# Side-chain replacements in a minibinder for a Deinococcus HIT domain-containing protein

The target is a HIT domain-containing protein from Deinococcus.

Target sequence: MSGCIFCQIVAGDAPASMVAGNELAVAFLDIGAFTRGHTLVVPRRHAVTFTDLTPEEAAAMTALAQEVARAIQSSEVRGEGFNLWMANGAAAGQDVFHAHLHVFPRHAEDGVSVAVDALSPTRAELDEVAAGLRRALEPA

Starting binder sequence: SKKERKELQKALEEDLRHLNSSIPYLERGLRLFRRMLKELEENGGEEAAEEIEEAKQFLKALFDRYQKIKRDRKALKEMLAEVKRQN

Folding the sequences together gives this model.
């Protein structure tokens, strides 16, 4: 997709600090990093969200993200932990419409936070939703 | 044909959405890199000179890509306006 900055990075047509790649995915540093070492893992194909990926693409991205996380933890940018984060769709905060899995180290007081008002569902409400999801997971 | 023009309009609108989402990413990155470069220049001493030069070259490349994408968006908006007048 010629208008997509991530497609251009994958093609080598836009500048990026490349980290690694495999047959179906590449990794490069986020220029708007949350923490030092913040890396994006993206599919080589222009897929918009995680559910647009083939199973093979999802597996390749996850494997590459694991390699990147290990490299982070073996490097000068290692944190006390790390996050995997993916926003799929505008409501979830996706800003570039090319799937990207964030991998970034975490430190106490690093300025990264998530605010959530947790729900308190009943056991019956949980079981009802679970049954609905099981039905949706059945093969077509 | 009118059907062909509507299909072109949809394709241009999709391309415009991708350009529109790519521009803020570059703008945020440019803003953050300029800030980091300034801090490096103020705090890095003489031994940081090579790192500063490399950062300046990367920032320029990023800015050039940003300018190109902005030009592409302007051209696309003009094309889209023309196609809409024909429909």
């Amino acid at each position: 997709m010629s208008g997509c900055i991530f497609c251009q990075i994958v093609a080598g047509d836009a500048p990026a600090s490349m980290v690694a790649g495999n047959e179906l995915a590449v990794a490069f540093l986020d220029i708007g990093a949350f923490t030092r070492g913040h890396t994006l893992v993206v599919p080589r194909r222009h897929a918009v969200t995680f559910t647009d990926l083939t199973p093979e693409e999802a597996a390749a991205m996850t494997a590459l993200a694991q390699e990147v996380a290990r490299a982070i933890q073996s490097s000068e940018v290692r944190g006390e932990g790390f996050n995997l984060w993916m926003a799929n769709g505008a409501a979830a905060g996706q800003d570039v419409f090319h799937a990207h899995l964030h991998v970034f180290p975490r430190h106490a007081e690093d300025g990264v936070s998530v605010a959530v008002d947790a729900l308190s569902p009943t056991r019956a409400e949980l079981d009802e939703v679970a049954a609905g999801l099981r039905r949706a997971l059945e093969p077509a | 044909s009118k059907k062909e023009r509507k299909e072109l309009q949809k394709a241009l609108e999709e391309d415009l959405r991708h350009l529109n989402s790519s521009i803020p990413y570059l703008e945020r990155g440019l803003r953050l890199f300029r800030r980091m470069l300034k801090e490096l220049e103020e705090n890095g001493g003489e031994e940081a000179a090579e790192e500063i030069e490399e950062a300046k070259q990367f920032l320029k490349a990023l800015f050039d890509r940003y300018q190109k994408i902005k030009r592409d968006r302007k051209a696309l908006k003009e094309m889209l306006a023309e196609v809409k007048r024909q429909n």

All structures and changes in binding described here are computed predictions rather than experimental observations.

## Design 1: Arg65Phe

In the binder's second helix, Arg65 touches target Ile5, Gln8 and Ala14, hydrogen-bonding to Gln8 and the Asp13 backbone. What does phenylalanine do here?

Prediction: Predicted affinity rises sharply, and this becomes the parent sequence, the basis for subsequent designs. Phe65 loses the hydrogen bonds but keeps the packing and adds target Pro15, while binder His18 gains target Gly3 and Cys4. A ring probably suits this largely nonpolar patch better than a charge.

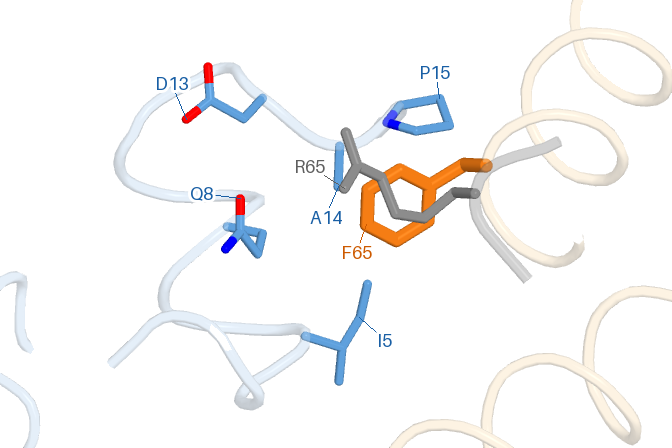
Arg65Phe, with the old side chain gray, the new one orange, and target Ile5, Gln8, Asp13, Ala14 and Pro15 blue. Here and below, any dashes link polar atoms that lie close in one sampled model; the description keeps to bonds found in a majority of the models.

## Design 2: Arg28Pro

Arg28, in the binder's first helix, forms a salt bridge with target Asp95. How does proline compare?

Prediction: The design ranks far worse, and no reliable bound arrangement emerges. Proline lacks a backbone amide hydrogen and probably distorts the helix.

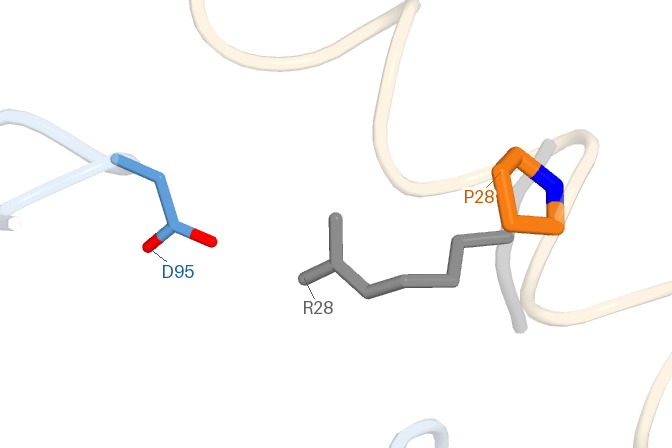
Arg28Pro overlaid on the parent's pose, near target Asp95.

## Design 3: Arg28Glu

What if the same binder arginine, paired with target Asp95, becomes glutamate?

Prediction: This replacement is predicted to weaken binding greatly, leaving the binder's placement uncertain. The likely cause is repulsion between the new negative charge and target Asp95.

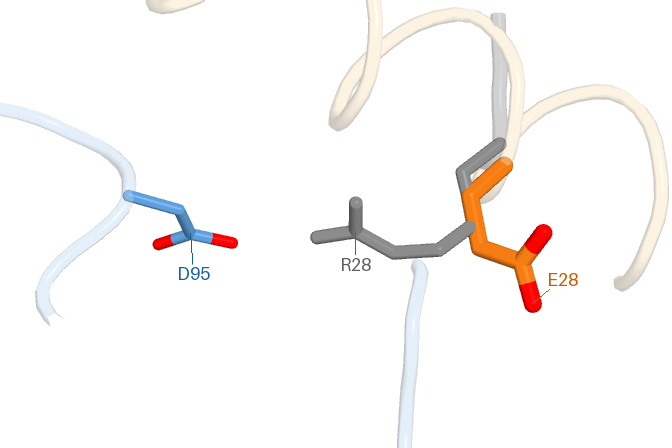
Arg28Glu overlaid on the parent's pose, near target Asp95.

## Design 4: Arg28His

Histidine is shorter than arginine and mostly uncharged. How does it fare in place of binder Arg28, opposite target Asp95?

Prediction: Predicted affinity is about the same, and Arg28 stays. His28 makes no salt bridge and only grazes target Gly32, which suggests that the charge pair is dispensable.

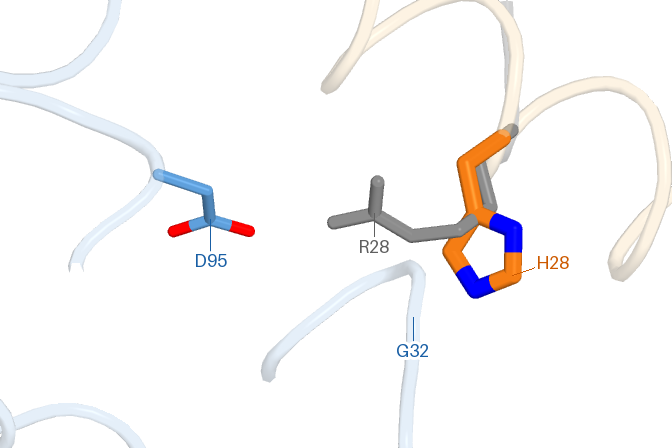
Arg28His with target Gly32 and Asp95.

## Design 5: Ser22Thr

Binder Ser22, in the first helix, hydrogen-bonds to the backbone of target Gly3 and Ile5 and rests against Ile5. What does threonine's extra methyl group do?

Prediction: The design is predicted to bind more weakly. Thr22 still touches target Ile5 but bonds only to Gly3. Binder His18 also loses target Cys4, and binder Leu26 loses target Ile5, so the methyl may push the helix away from a close fit.

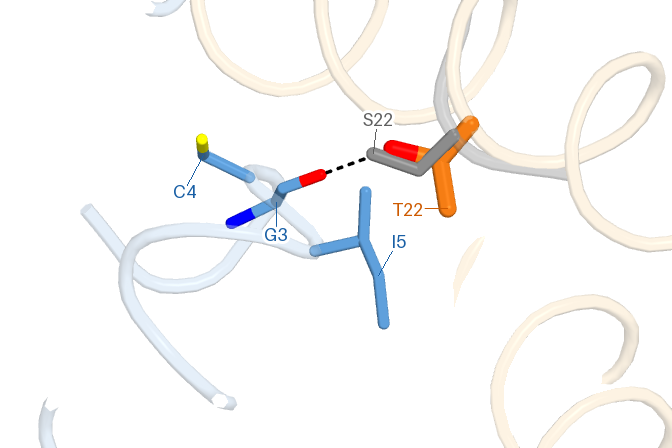
Ser22Thr with target Gly3, Cys4 and Ile5.

## Design 6: Ala61Gln/Leu62Gln/Lys70Met

In the binder's second helix, Ala61 touches target Pro15, Leu62 touches target Pro15 and Ile31, and Lys70 has no lasting contact. What follows from two glutamines and a methionine?

Prediction: Predicted affinity falls steeply, with no dependable model of the complex. Polar amides may suit the nonpolar Pro15 and Ile31 poorly, though no single replacement can be blamed.

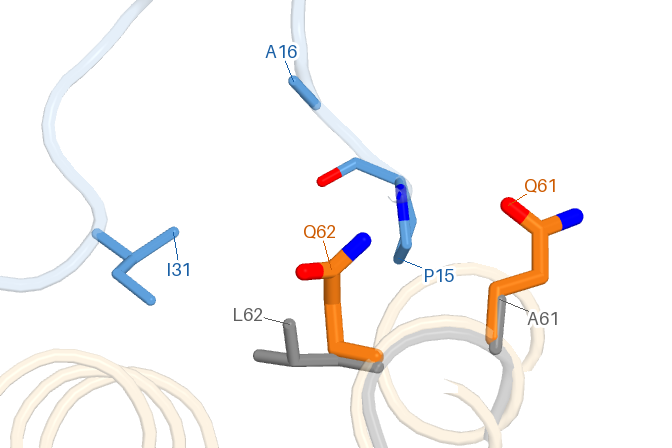
Ala61Gln and Leu62Gln overlaid on the parent's pose, with target Pro15, Ala16 and Ile31.

## Design 7: Tyr25Gln

Tyr25, in the binder's first helix, sits among target Ile5, Phe6, Ile31 and Val96 and hydrogen-bonds to Asp30. What happens with glutamine?

Prediction: The design ranks far worse and cannot be placed with confidence. Glutamine can form hydrogen bonds, but presumably cannot fill this hydrophobic site as the ring does.

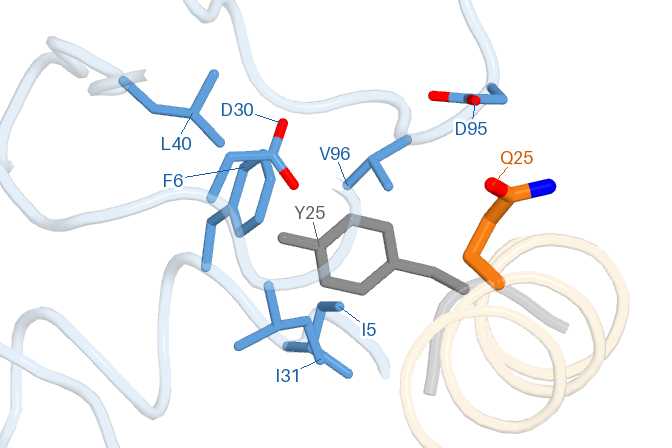
Tyr25Gln among target residues including Ile5, Phe6, Asp30, Ile31 and Val96.

## Design 8: Ser22Leu

Binder Ser22 bonds to the target backbone at Gly3 and Ile5. How does a larger, nonpolar leucine compare?

Prediction: Much weaker binding is predicted, without a well-defined complex. Leucine has no hydroxyl for those bonds and is probably too bulky, consistent with the threonine result.

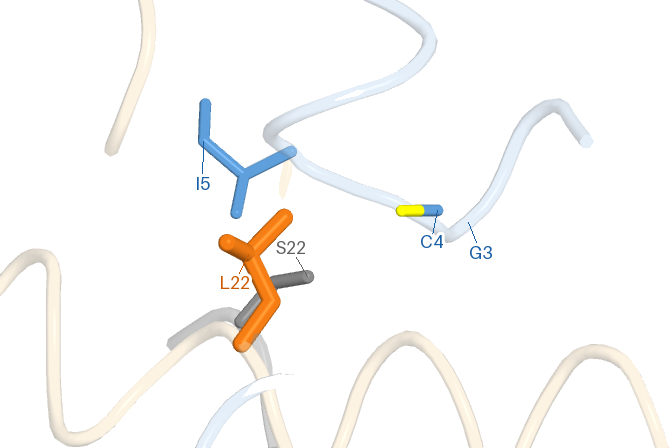
Ser22Leu overlaid on the parent's pose, with target Gly3, Cys4 and Ile5.

## Design 9: Lys60Glu

Lys60, in the binder's second helix, has no consistent partner on the target. Does reversing its charge matter?

Prediction: The ranking is essentially unchanged, and the parent sequence keeps lysine. Glu60 also finds no partner, so charge here probably has little bearing on the interface.

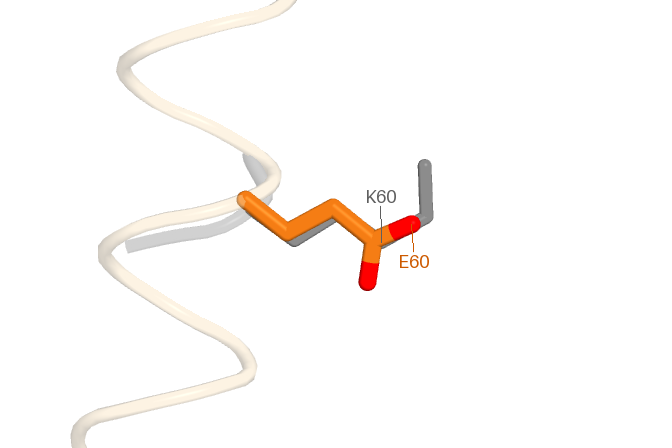
Lys60Glu, with no target residue near enough to draw.

## Design 10: Leu19Phe

Binder Leu19, in the first helix, lies against target Gly3, and their backbones share a hydrogen bond. What is the effect of phenylalanine?

Prediction: The design is predicted to bind much more tightly and becomes the parent sequence. Phe19 keeps both interactions and reaches target Ser2, while binder Asp15 gains hydrogen bonds to target Ser2 and the Gly3 backbone. The broader ring may help settle the target's N-terminal loop against the helix.

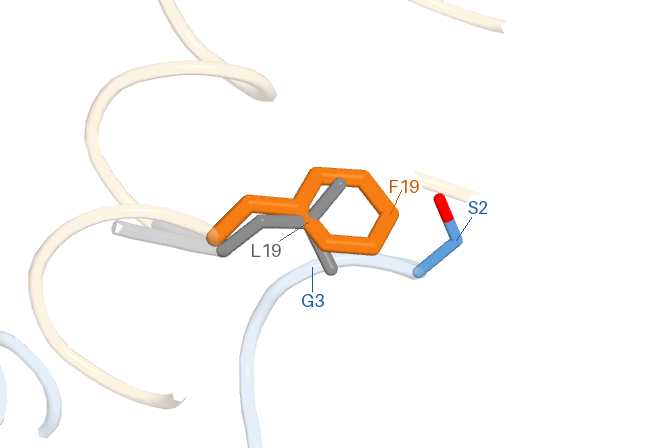
Leu19Phe with target Ser2 and Gly3.

## Design 11: Tyr25Lys

Binder Tyr25 still contacts target Ile5, Phe6, Asp30, Ile31 and Val96. How does a positively charged lysine fare among them?

Prediction: Predicted affinity falls a long way, and the binding geometry is unresolved. Any attraction to target Asp30 apparently fails to offset losing the ring and putting a charge in nonpolar surroundings.

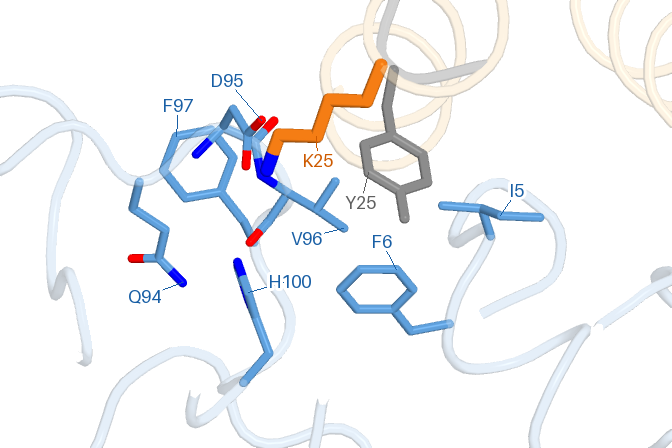
Tyr25Lys overlaid on the parent's pose, with target residues including Ile5, Phe6, Asp95 and Val96.

## Design 12: His18Asp

In the binder's first helix, His18 touches target Met1, Gly3, Cys4, His46 and Phe97, with a hydrogen bond to His46. What does aspartate do?

Prediction: The replacement is predicted to strengthen binding and joins the parent sequence. Asp18 retains only target Gly3 and Cys4, so the contacts do not explain the gain.

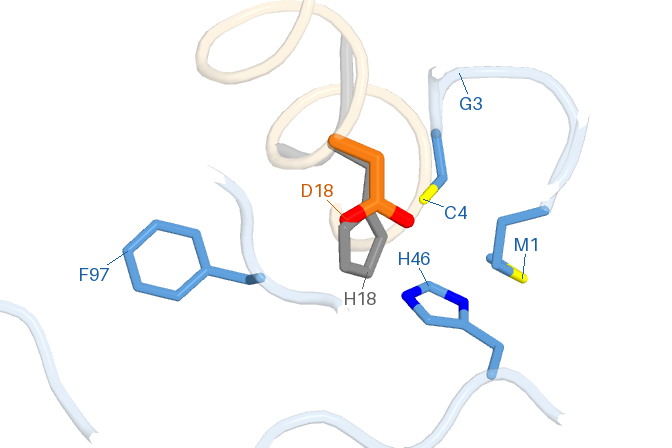
His18Asp with target Met1, Gly3, Cys4, His46 and Phe97.

## Design 13: Leu32Val

Binder Leu32, in the first helix, rests on target Gly32. What changes with the shorter valine?

Prediction: Predicted affinity holds roughly level, and leucine stays. Val32 merely brushes target Ile31, suggesting that the Gly32 contact contributes little.

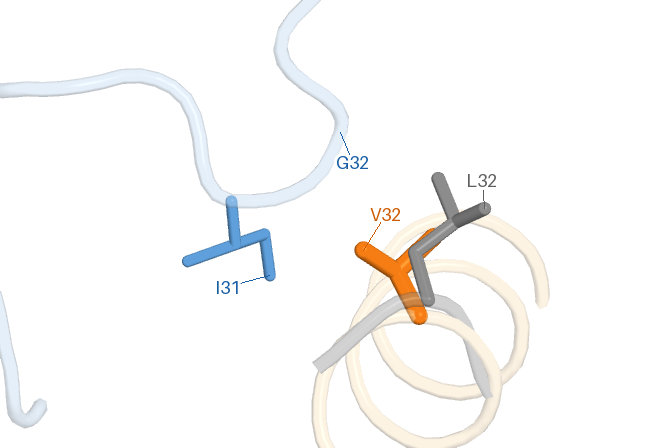
Leu32Val with target Ile31 and Gly32.

## Design 14: Asp15Glu/Ser21Gly/Ser22Ala

Along the binder's first helix, Asp15 touches target Met1 and hydrogen-bonds to Ser2 and Gly3. Binder Ser21 meets target Phe97, and binder Ser22 bonds to the backbone of target Gly3 and Ile5. How do glutamate, glycine and alanine fare together?

Prediction: The design ranks far worse, with no trustworthy docking position. Glutamate may overreach, glycine may loosen the helix, and alanine lacks serine's hydroxyl, but these effects cannot be separated.

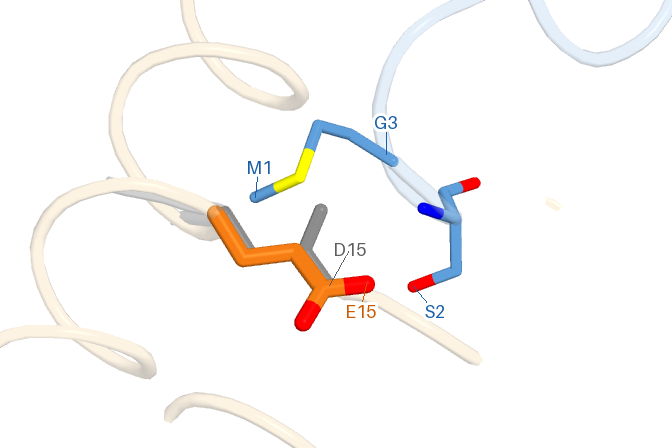
Asp15Glu overlaid on the parent's pose, with target Met1, Ser2 and Gly3.

## Design 15: Ser21Ala

Binder Ser21 lies against target Phe97. What happens when alanine removes its hydroxyl?

Prediction: Predicted binding hardly changes, and the parent sequence is retained. Ala21 touches target Phe97 too, so the hydroxyl seems unnecessary.

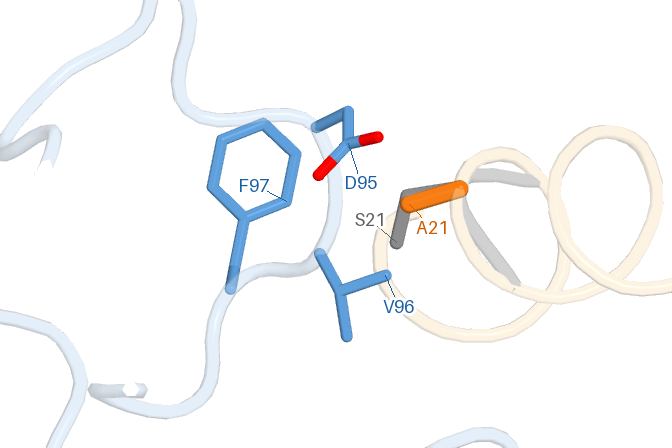
Ser21Ala with target Asp95, Val96 and Phe97.

## Design 16: Glu14Ser

Glu14, in the binder's first helix, makes glancing contact with target Met1. How does serine compare?

Prediction: The two rank about equally, and glutamate stays. Ser14 has no persistent target contact, as might be expected of a peripheral position.

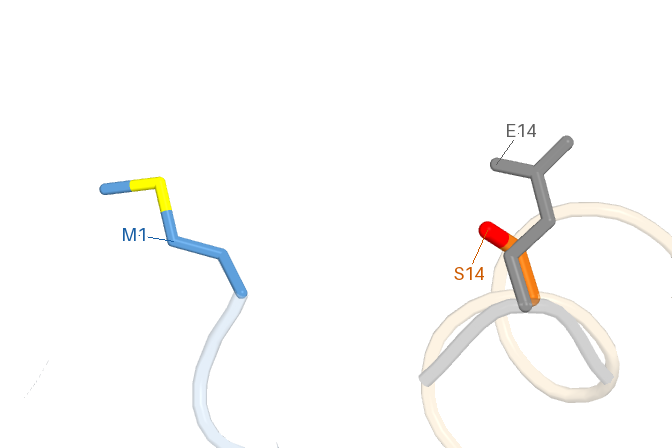
Glu14Ser with target Met1.

## Design 17: Ser21Ala/Phe33Gln/Ile69Met

In the binder's first helix, Ser21 touches target Phe97 and Phe33 has no stable contact at this stage. In its second, Ile69 skims target Gly3. What do alanine, glutamine and methionine do together?

Prediction: Predicted affinity rises, and all three enter the parent sequence. Ala21 keeps target Phe97, Gln33 hydrogen-bonds to the target Ile31 backbone, and Met69 packs against target Gly3. Binder Phe65 also gains target Asp13. Since Ser21Ala alone is neutral, the gain plausibly involves one or both of the others, though neither is tested separately.

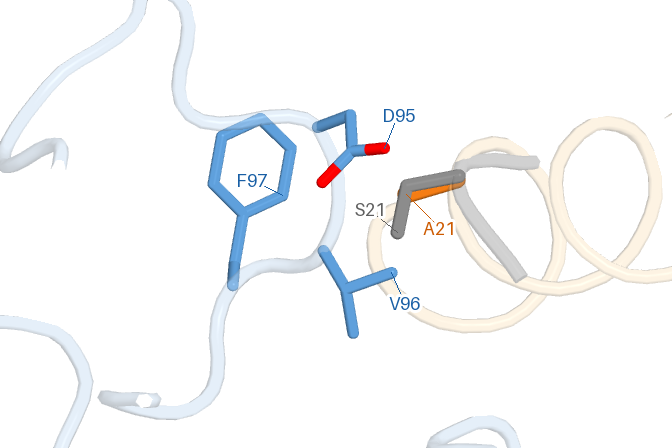
Ser21Ala in the combined design, with target Asp95, Val96 and Phe97.

## Design 18: Arg28Trp

Binder Arg28 still pairs with target Asp95. What does a bulky tryptophan do in its place?

Prediction: Predicted affinity stays about level, and arginine is kept. Trp28 trades the salt bridge for packing against target Gly32, again suggesting that a positive charge is optional.

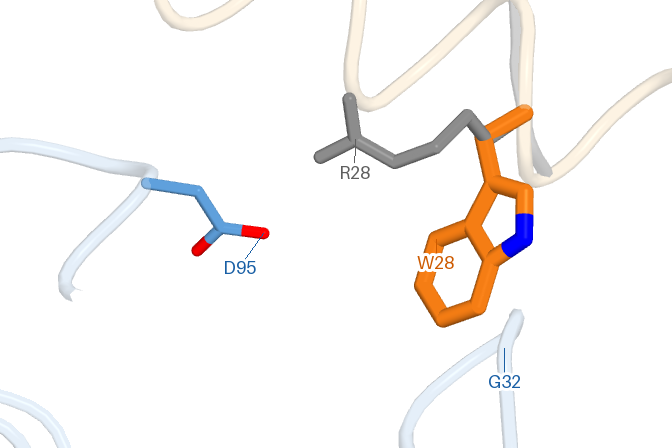
Arg28Trp with target Gly32 and Asp95.

## What this target wants from a binder

The best design overall is design 17, which carries His18Asp/Leu19Phe/Ser21Ala/Phe33Gln/Arg65Phe/Ile69Met and is predicted to bind far more tightly than the start.

Final binder sequence: SKKERKELQKALEEDLRDFNASIPYLERGLRLQRRMLKELEENGGEEAAEEIEEAKQFLKALFDFYQKMKRDRKALKEMLAEVKRQN

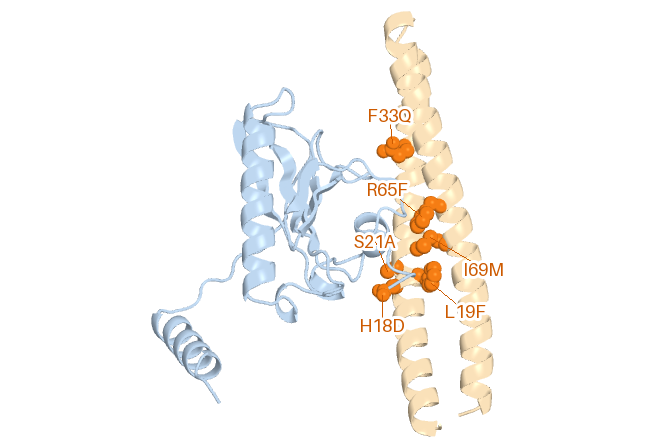
The final complex, with the target pale blue, the binder pale orange, and side chains that differ from the start as orange spheres.

The predictions favor aromatic side chains at three binder positions: Phe19 against target Ser2 and Gly3, Tyr25 among target Ile5, Phe6, Ile31 and Val96, and Phe65 on the patch around target Ile5, Ala14 and Pro15. They also favor a small serine at binder position 22, bonded to the target backbone, and aspartate over histidine at 18, for unclear reasons.

Support for binder Asp15, Gln33, Met69 and the nonpolar Ala61 and Leu62 is less direct, coming from modelled contacts and combined replacements. Binder positions 14, 21, 32 and 60 each tolerate the single replacement tried, and 28 accepts arginine, histidine or tryptophan.

The predictions disfavor proline or glutamate at binder position 28, side chains larger than serine at 22, and glutamine or lysine in place of the ring at 25.